# Mutating a minibinder against chorismate mutase

The binder covers a surface of chorismate mutase, from an Actinomycetes bacterium, made of one helix, the end of another and the adjoining loops. Leucine and isoleucine side chains lie there among polar groups and several glutamates. Every structure and binding effect described here comes from computation, and none has been measured.

Target sequence: MKSVRAFRGATQLATDTKTEMREAVIELLQEILSSNAITHDDLISILFTATPDLTSDFPAAGVRELGLVDLPLICAQEIDVKGSLPRTIRLLVHANSPLARSEITHKYLRGAAVLRPDLAKLSNDSSSKFESEPHN

Starting minibinder, 73 residues: RITVYLKITDPKNWFIDYPAFKAIAEEAVAEYKRENGVSDDPDSPYYVAARYGMAYGDDGNLYQRATIELERR

Modelled complex:
């Protein structure tokens, strides 16, 4: 049975250009959709944010050109917190999915991987749980 | 420079072929680095870039495309 699920991701551009924007967003979306087995008919909506230093294009522009025209897509500016990661695009996908929330693979690519260090830590720590407590 | 392609089997769901294409493109990048003696050192004046796109072929089918070349930092 499929239920509505949310899928998160982020990526970072090295340079604010239309070409890199399109490449990075397409890369990120392809990673999310393929890793979670989401088809076009499952998709409900995609929200994109871009940090204020990214002004070359809308994150959704290249995705829309690739045939997702009947899908609601919206772009917004990300909140400009001092010290936050620059040149960053985030997205939130809503889709129908049979996956439990714990089975969902969220994607953090390029320099955006620093946003979820807990995912890397959880992956490394999972085996030590059976080593009779992490009491090092 | 080199260009690699993979035919898209479902244009409506073009992303379904992406894992296979990514593997092809990454292998091509690794081979290109070897053939051109390019290191992954971030201080190197050159790096290998892969630029992704899509194109219709003369057969009317849509293809994933990656152009792999040496670029100056």
């Amino acid at each position: 049975m499929k239920s509505v699920r949310a899928f998160r991701g982020a990526t970072q551009l090295a340079t604010d250009t239309k070409t890199e924007m399109r490449e990075a967003v397409i890369e990120l979306l392809q990673e999310i959709l393929s890793s979670n087995a989401i088809t076009h008919d499952d998709l409900i909506s995609i929200l994109f944010t871009a940090t204020p230093d990214l002004t070359s294009d809308f994150p959704a522009a290249g995705v829309r050109e690739l045939g997702l025209v009947d899908l609601p897509l919206i772009c917004a500016q990300e909140i400009d917190v001092k010290g936050s990661l620059p040149r960053t695009i985030r997205l939130l996908v809503h889709a129908n999915s049979p996956l439990a929330r714990s089975e969902i693979t969220h994607k953090y690519l390029r320099g955006a991987a620093v946003l979820r260090p807990d995912l890397a830590k959880l992956s490394n720590d999972s085996s030590s749980k059976f080593e009779s407590e992490p009491h090092n | 420079r080199i260009t690699v392609y993979l035919k898209i089997t479902d244009p409506k769901n073009w992303f379904i072929d992406y894992p296979a294409f990514k593997a092809i493109a990454e292998e091509a990048v690794a081979e290109y680095k070897r053939e051109n003696g390019v290191s992954d050192d971030p201080d190197s004046p050159y790096y290998v870039a892969a630029r992704y796109g899509m194109a219709y072929g003369d057969d009317g089918n849509l293809y994933q495309r990656a152009t792999i070349e040496l670029e100056r930092r």

The starting design cannot be placed on the target with confidence. Each step mutates the template, meaning the best design so far, and is compared with it. Mutations always refer to the binder.

## 1. F15Y and Y18R

Together, F15Y and Y18R are inferior to the template by the score. Both lie in the binder's first helix, where one adds a hydroxyl to a ring and the other trades a ring for a positive charge. Neither design has a reliable placement, so contacts cannot explain the difference.

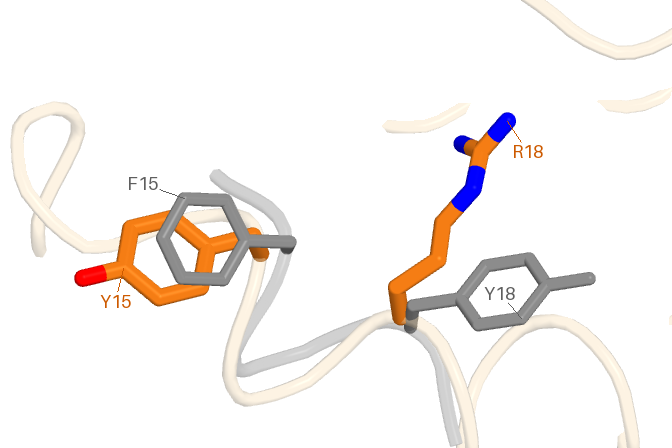
F15Y and Y18R, with the old binder laid onto the new pose, old side chains gray and new ones orange; target residues, blue in close-ups, are too distant to be drawn here. Here and below, any dashes link polar atoms that lie close in one sampled model; some don't hold up in repeat predictions, and the text doesn't count them.

## 2. F15V and R51Y

The pair F15V and R51Y is predicted to be harmful. It shrinks the helix side chain and replaces a charge on the second strand with a ring. The binder's position remains uncertain, leaving no contacts to interpret, and the starting design stays as the template.

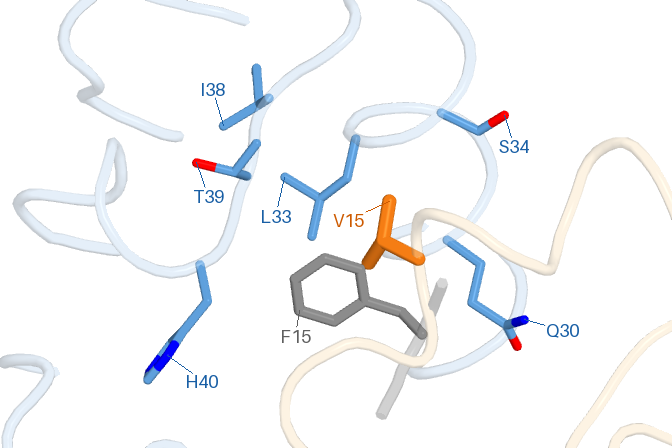
F15V, shown with target Q30, L33, S34, I38, T39 and H40.

## 3. F15W

F15W is predicted to stabilize the complex greatly. The binder now has a credible placement, with W15 resting against target Q30, L33, T39, H40 and L43 and hydrogen bonding to the backbone of I38. The indole offers a broader surface than phenylalanine and an NH donor, which probably suits a site where nonpolar side chains lie beside an accessible backbone. F15W is carried forward.

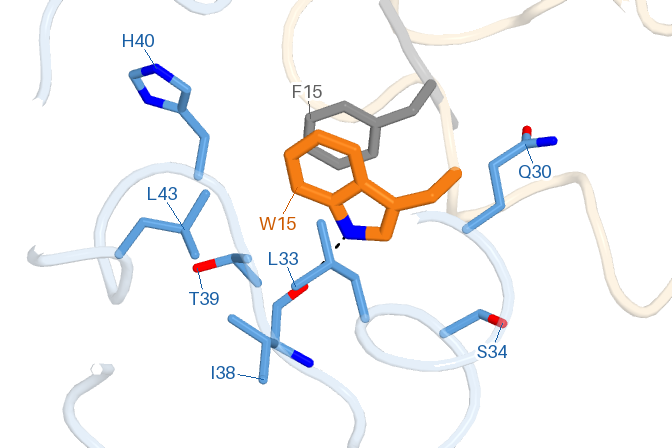
F15W, shown with target Q30, L33, I38, T39, H40 and L43.

## 4. K12L and T67L

K12L with T67L is predicted to be harmless, though no improvement. In a binder loop, K12 lies against target H40, which the leucine only grazes as the binder moves a little. Position 67, on the third strand, has no lasting contact in either form. The lysine's contact appears dispensable, and the template stands.

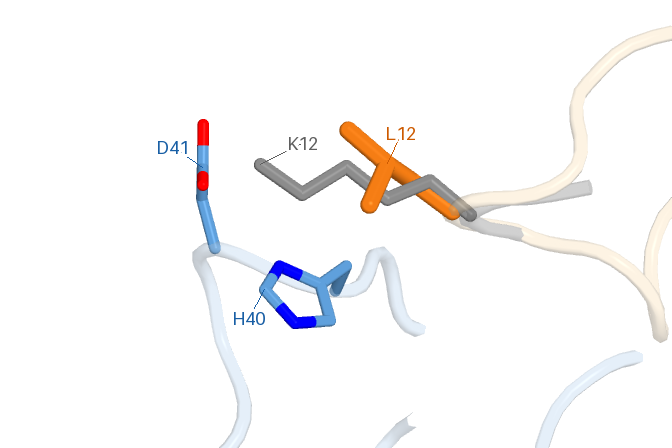
K12L, shown with target H40 and D41.

## 5. R1Y

R1Y leaves the score essentially level. The binder's placement changes somewhat, but neither arginine nor tyrosine at its N-terminus engages the target consistently, which may explain the indifference. The mutation is not kept.

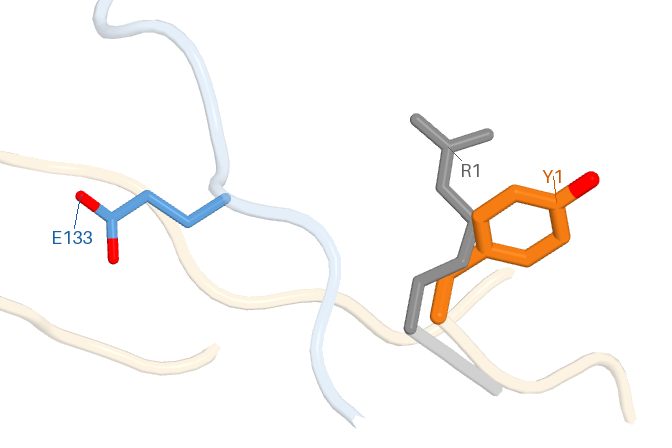
R1Y, shown with target E133.

## 6. W14S

W14S is predicted to destabilize the complex. In the first helix, W14 covers target I26, Q30 and L66, whereas serine offers only a hydrogen bond to the L66 backbone. The binder readjusts: its K12 gains a backbone hydrogen bond to target H40 and a salt bridge with D41, and W15 reaches target L68. These additions apparently fail to make up for the nonpolar surface that the ring buries.

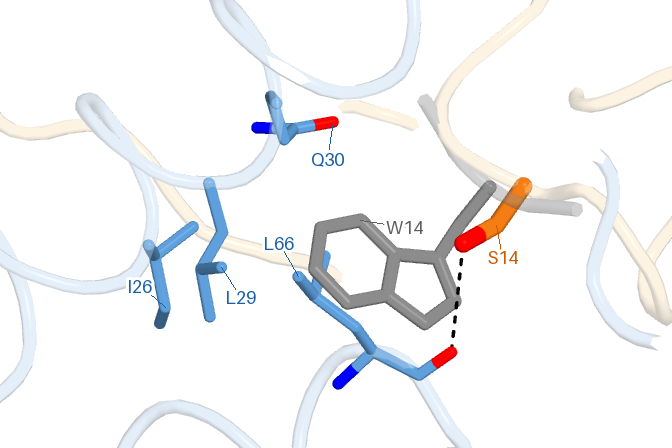
W14S, shown with target I26, L29, Q30 and L66.

## 7. W15K and E69H

Combining W15K and E69H is far inferior by the score. The binder no longer has a dependable placement. E69H removes a third-strand negative charge near target E131, which ought to ease repulsion, while W15K puts a flexible, charged chain where the indole meets target L33 and L43. Losing the indole is the likelier cause, although this step does not separate the two.

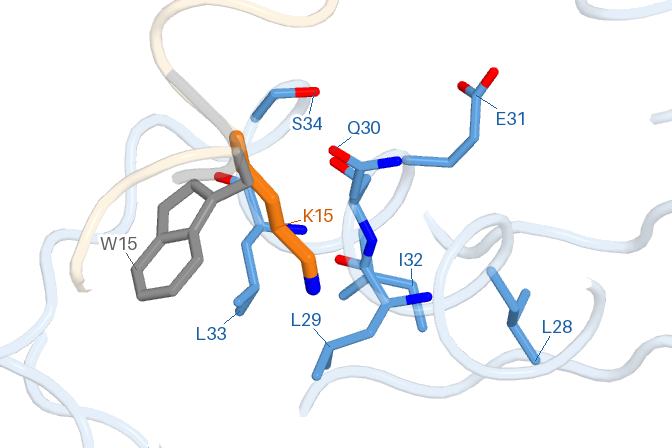
W15K, with the variant laid onto the earlier design's pose, shown with target L29, Q30, L33 and S34.

## 8. Y18S and Y52V

Y18S and Y52V together are predicted to be very harmful. Y18 spans target Q30 and E31, but serine reaches only Q30. On the second strand, Y52 just brushes target E23; in the displaced binder, V52 meets target F130 and forms a backbone hydrogen bond with E131.

Binder W14 also gains a hydrogen bond to the target's L66 backbone, W15 reaches L68 and R51 meets E133. New contacts evidently do not guarantee a better design. The lost cover over the target helix may matter more, but neither mutation is isolated.

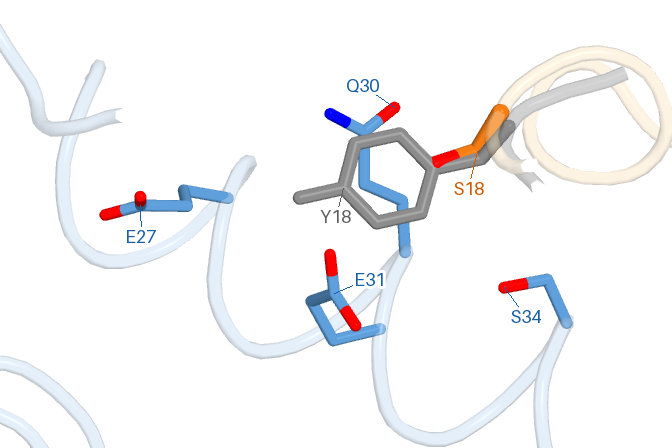
Y18S, shown with target E27, Q30, E31 and S34.

## 9. W15N and A49S

A large destabilization is predicted for W15N with A49S. The binder's location becomes uncertain again. A49, on the second strand, has only a glancing contact with target K129 to lose, so suspicion falls mainly on W15N. Asparagine can donate a hydrogen bond but has little of the indole's nonpolar area.

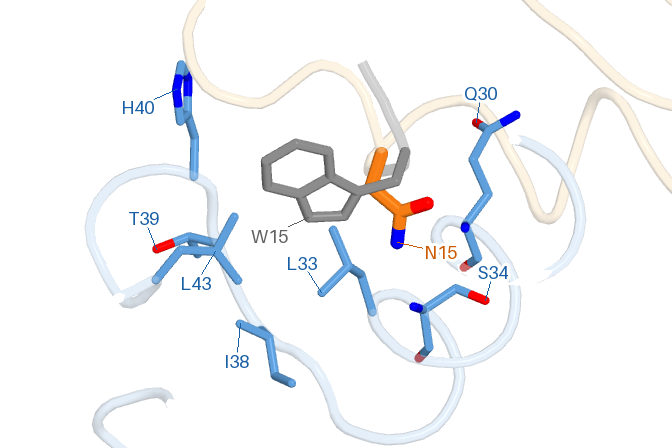
W15N, shown with target Q30, L33, I38, H40 and L43.

## 10. M54V

M54V is superior to the template by the score. On the second strand, M54 contacts target L66, and after a small repositioning V54 contacts both I26 and L66. Valine is compact, branched and well suited to strands, so it may fit this nonpolar patch more neatly than flexible methionine. M54V joins F15W in the template.

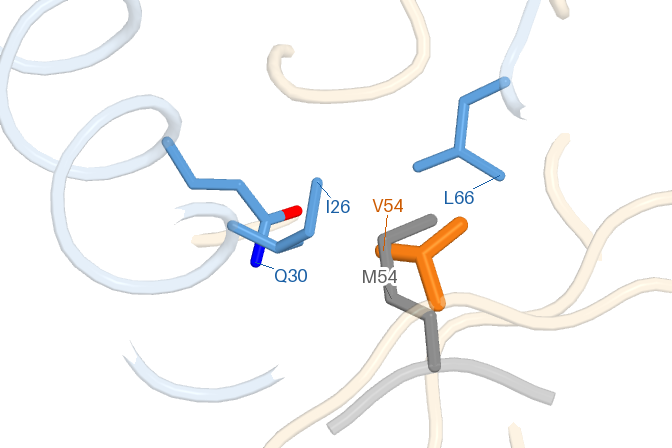
M54V, shown with target I26, Q30 and L66.

## 11. K22R

K22R is predicted to be harmless, with no real gain. Lysine and arginine at this first-helix position both form a salt bridge with target E31, suggesting that either positive group serves. An added salt bridge between binder K12 and target D41 brings no evident benefit. The template keeps K22.

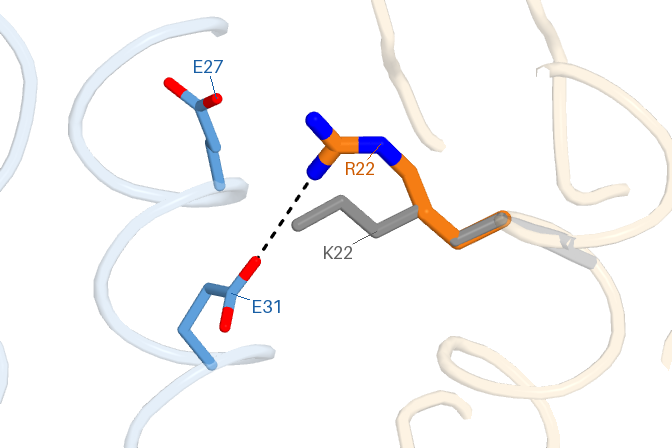
K22R, shown with target E27 and E31.

## 12. Y18T and V54F

Y18T plus V54F is predicted to destabilize the complex severely. Threonine touches and hydrogen bonds to target Q30 but gives up the tyrosine's contact with E31. F54 meets the same I26 and L66 as valine, though the binder moves. Either the shorter reach at 18 or the extra bulk at 54 could be responsible.

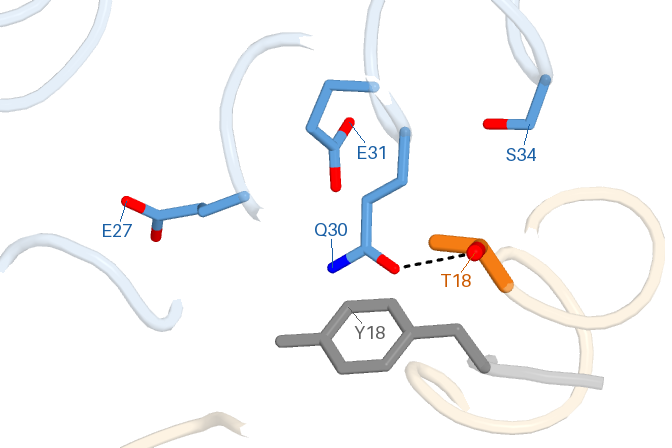
Y18T, shown with target E27, Q30, E31 and S34.

## 13. W14Y and Y18Q

By the score, W14Y with Y18Q is far inferior. In the current template, W14 touches target I26, L29, Q30 and L66. Tyrosine loses L29 and adds a hydrogen bond to Q30, while Q18 makes no persistent contact. The binder adopts a different pose, suggesting that the original rings, one or both, help set its orientation.

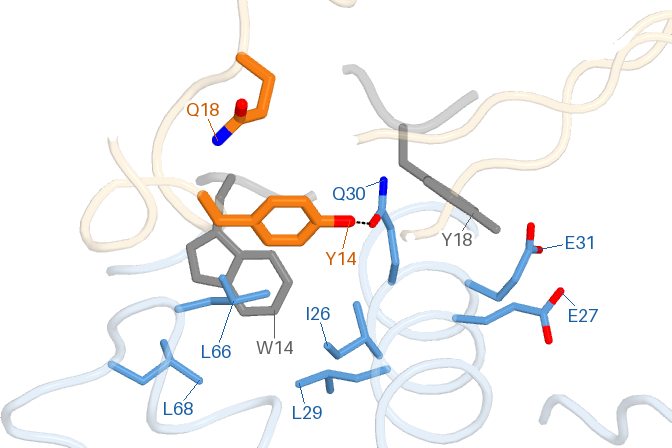
W14Y and Y18Q, shown with target I26, L29, Q30, E31 and L66.

## 14. W14I and L62Y

The predicted effect of W14I with L62Y is very harmful. No trustworthy placement remains. Isoleucine is nonpolar but lacks the indole's broad face, and tyrosine adds bulk on the third strand where L62 skims target L66. A gap at 14, crowding at 62 or both could account for the result.

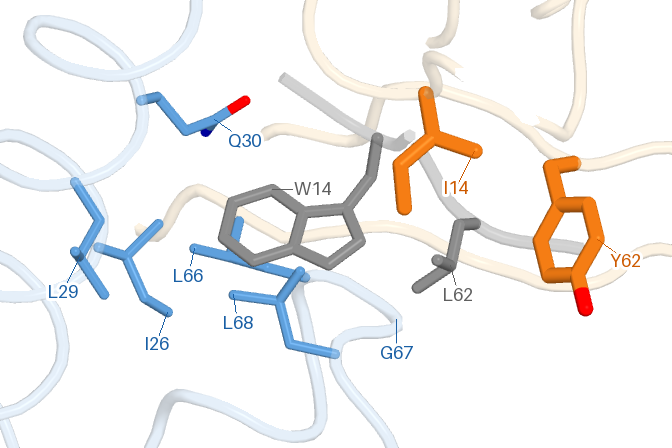
W14I and L62Y, shown with target I26, L29, Q30, L66 and L68.

## 15. W15Q

W15Q alone is predicted to destabilize the complex greatly. The template's W15 touches target Q30, L33, T39, H40, L43 and L68 and bonds to the I38 backbone; with glutamine, the binder cannot be reliably located. Glutamine has a donor without a ring, and the original phenylalanine has a ring without a donor. The site seems to need tryptophan's size, perhaps together with its hydrogen bond.

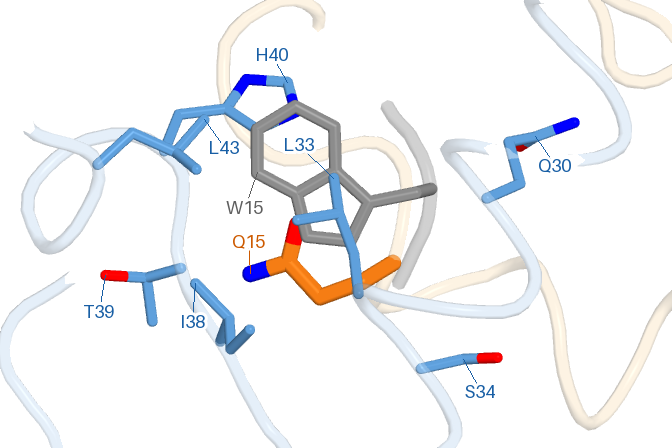
W15Q, shown with target Q30, L33, I38, T39, H40 and L43.

## 16. N13P

N13P is much inferior by the score. In the loop before the first helix, N13 lies against target T39 and hydrogen bonds to the H40 backbone, while proline makes only faint contact with H40. Proline cannot donate a hydrogen bond and may also distort the approach to W14 and W15.

Elsewhere, binder Y52 and L62 settle against target E27 and L66, respectively, and binder R51 comes near the similarly charged target R110. The template is unchanged.

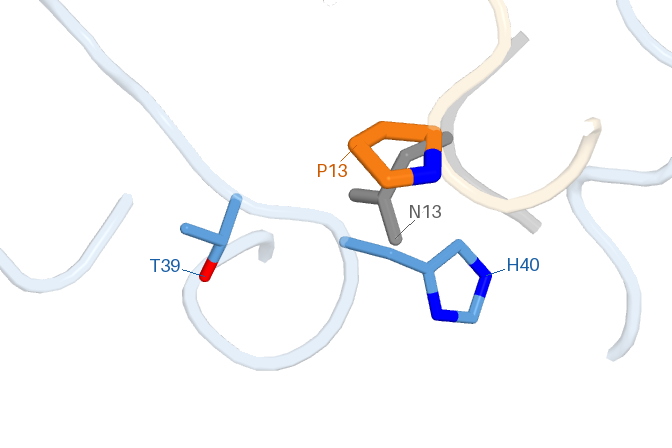
N13P, shown with target T39 and H40.

## 17. F21A and Y52V

F21A with Y52V is predicted to be helpful. Position 21, in the first helix, has no sustained target contact before or after. Position 52 exchanges a marginal contact with target E23 for equally light ones with E27 and Q30, so direct contacts explain little.

The binder reseats itself: N13 now lies against target H40, and Y56 hydrogen bonds to the target's E65 backbone. However, W14 loses target L29, and R51 approaches target R110. Removing bulk may allow a better overall fit, though neither mutation can be credited alone. Y52V also appears in step 8, so its value may depend on its partner mutation and the template. Both mutations are carried forward.

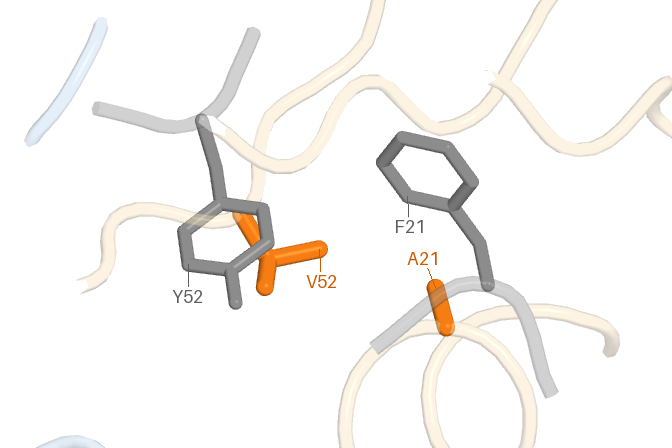
Y52V and F21A, with no target residue near enough to be drawn.

## 18. V52W and L62V

V52W and L62V are jointly predicted to be very harmful. W52 presses against target E27, while V62 loses the leucine's slight contact with L66. As the binder moves, W14 gains target V63 but V54 loses target I26. Added bulk at 52 or reduced support at 62 may pull the sheet away from its preferred fit.

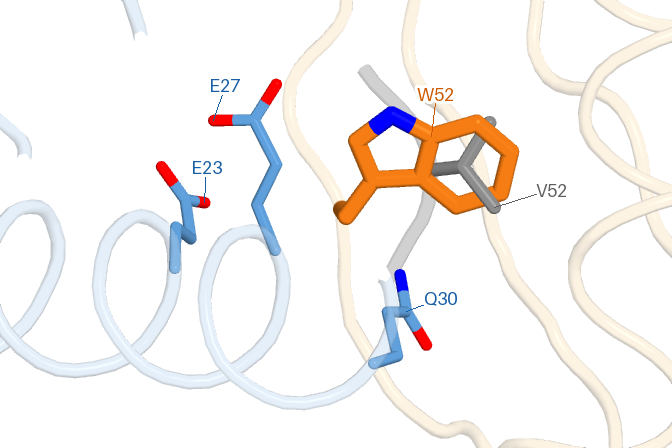
V52W, shown with target E23, E27 and Q30.

## 19. L62A

L62A is predicted to destabilize the complex. Alanine loses only a light contact with target L66, but the binder shifts, separating V54 from target I26 and breaking the hydrogen bond from Y56 to the target's E65 backbone. L62 therefore seems to help position its neighbours. The mutation is not kept.

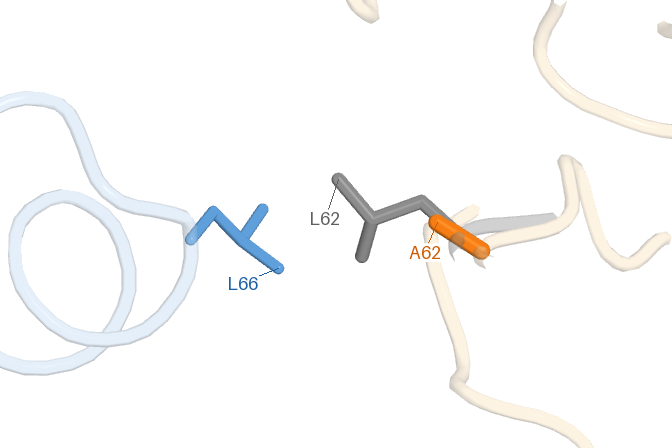
L62A, shown with target L66.

## What the predictions favor

The best design comes from step 17 and carries F15W, F21A, Y52V and M54V. It is far superior to the start by the score, and its interface is predicted with confidence.

Final sequence: RITVYLKITDPKNWWIDYPAAKAIAEEAVAEYKRENGVSDDPDSPYYVAARVGVAYGDDGNLYQRATIELERR

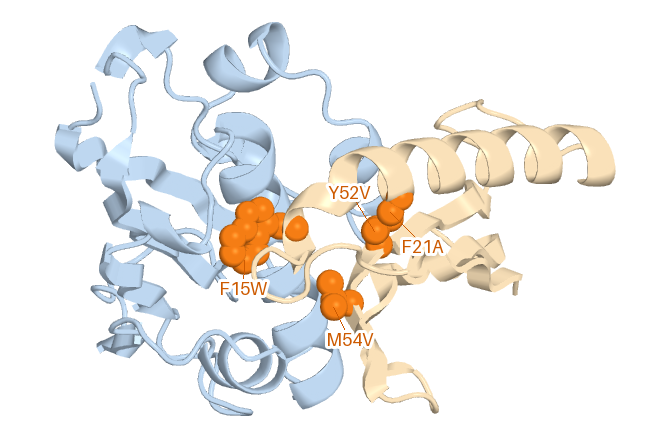
The whole final complex, with the target pale blue, the binder pale orange and side chains that differ from the start as orange spheres.

The predictions favor an interface built around two tryptophans. Binder W15 lies among target Q30, L33, T39, H40 and L43 and bonds to the I38 backbone; no other residue tried there gives a reliable placement. W14 covers target I26, Q30 and L66. Beside them, N13 supplies a hydrogen bond to the target's H40 backbone.

Along the target helix, the predictions favor keeping binder Y18, which contacts Q30 and hydrogen bonds to E31, although its replacements all come paired with other mutations. Binder P19 rests on target S34, and either lysine or arginine at 22 pairs with E31.

On the sheet, compact V54 suits target I26 and L66, apparently supported by L62, while Y56 contacts L66 and bonds to the E65 backbone. Small side chains at 21 and 52 are favored as a pair. Binder Q64 hydrogen bonds to target Q30 and R73 pairs with target E133, but neither is tested. Binder R51 remains near target R110, a possible repulsion.

The predictions argue against replacing either tryptophan, putting proline at 13 or shortening L62, and less certainly against shrinking Y18 or placing large rings at 52, 54 or 62. Extra polar contacts at the edge do not appear to compensate for lost packing at the centre.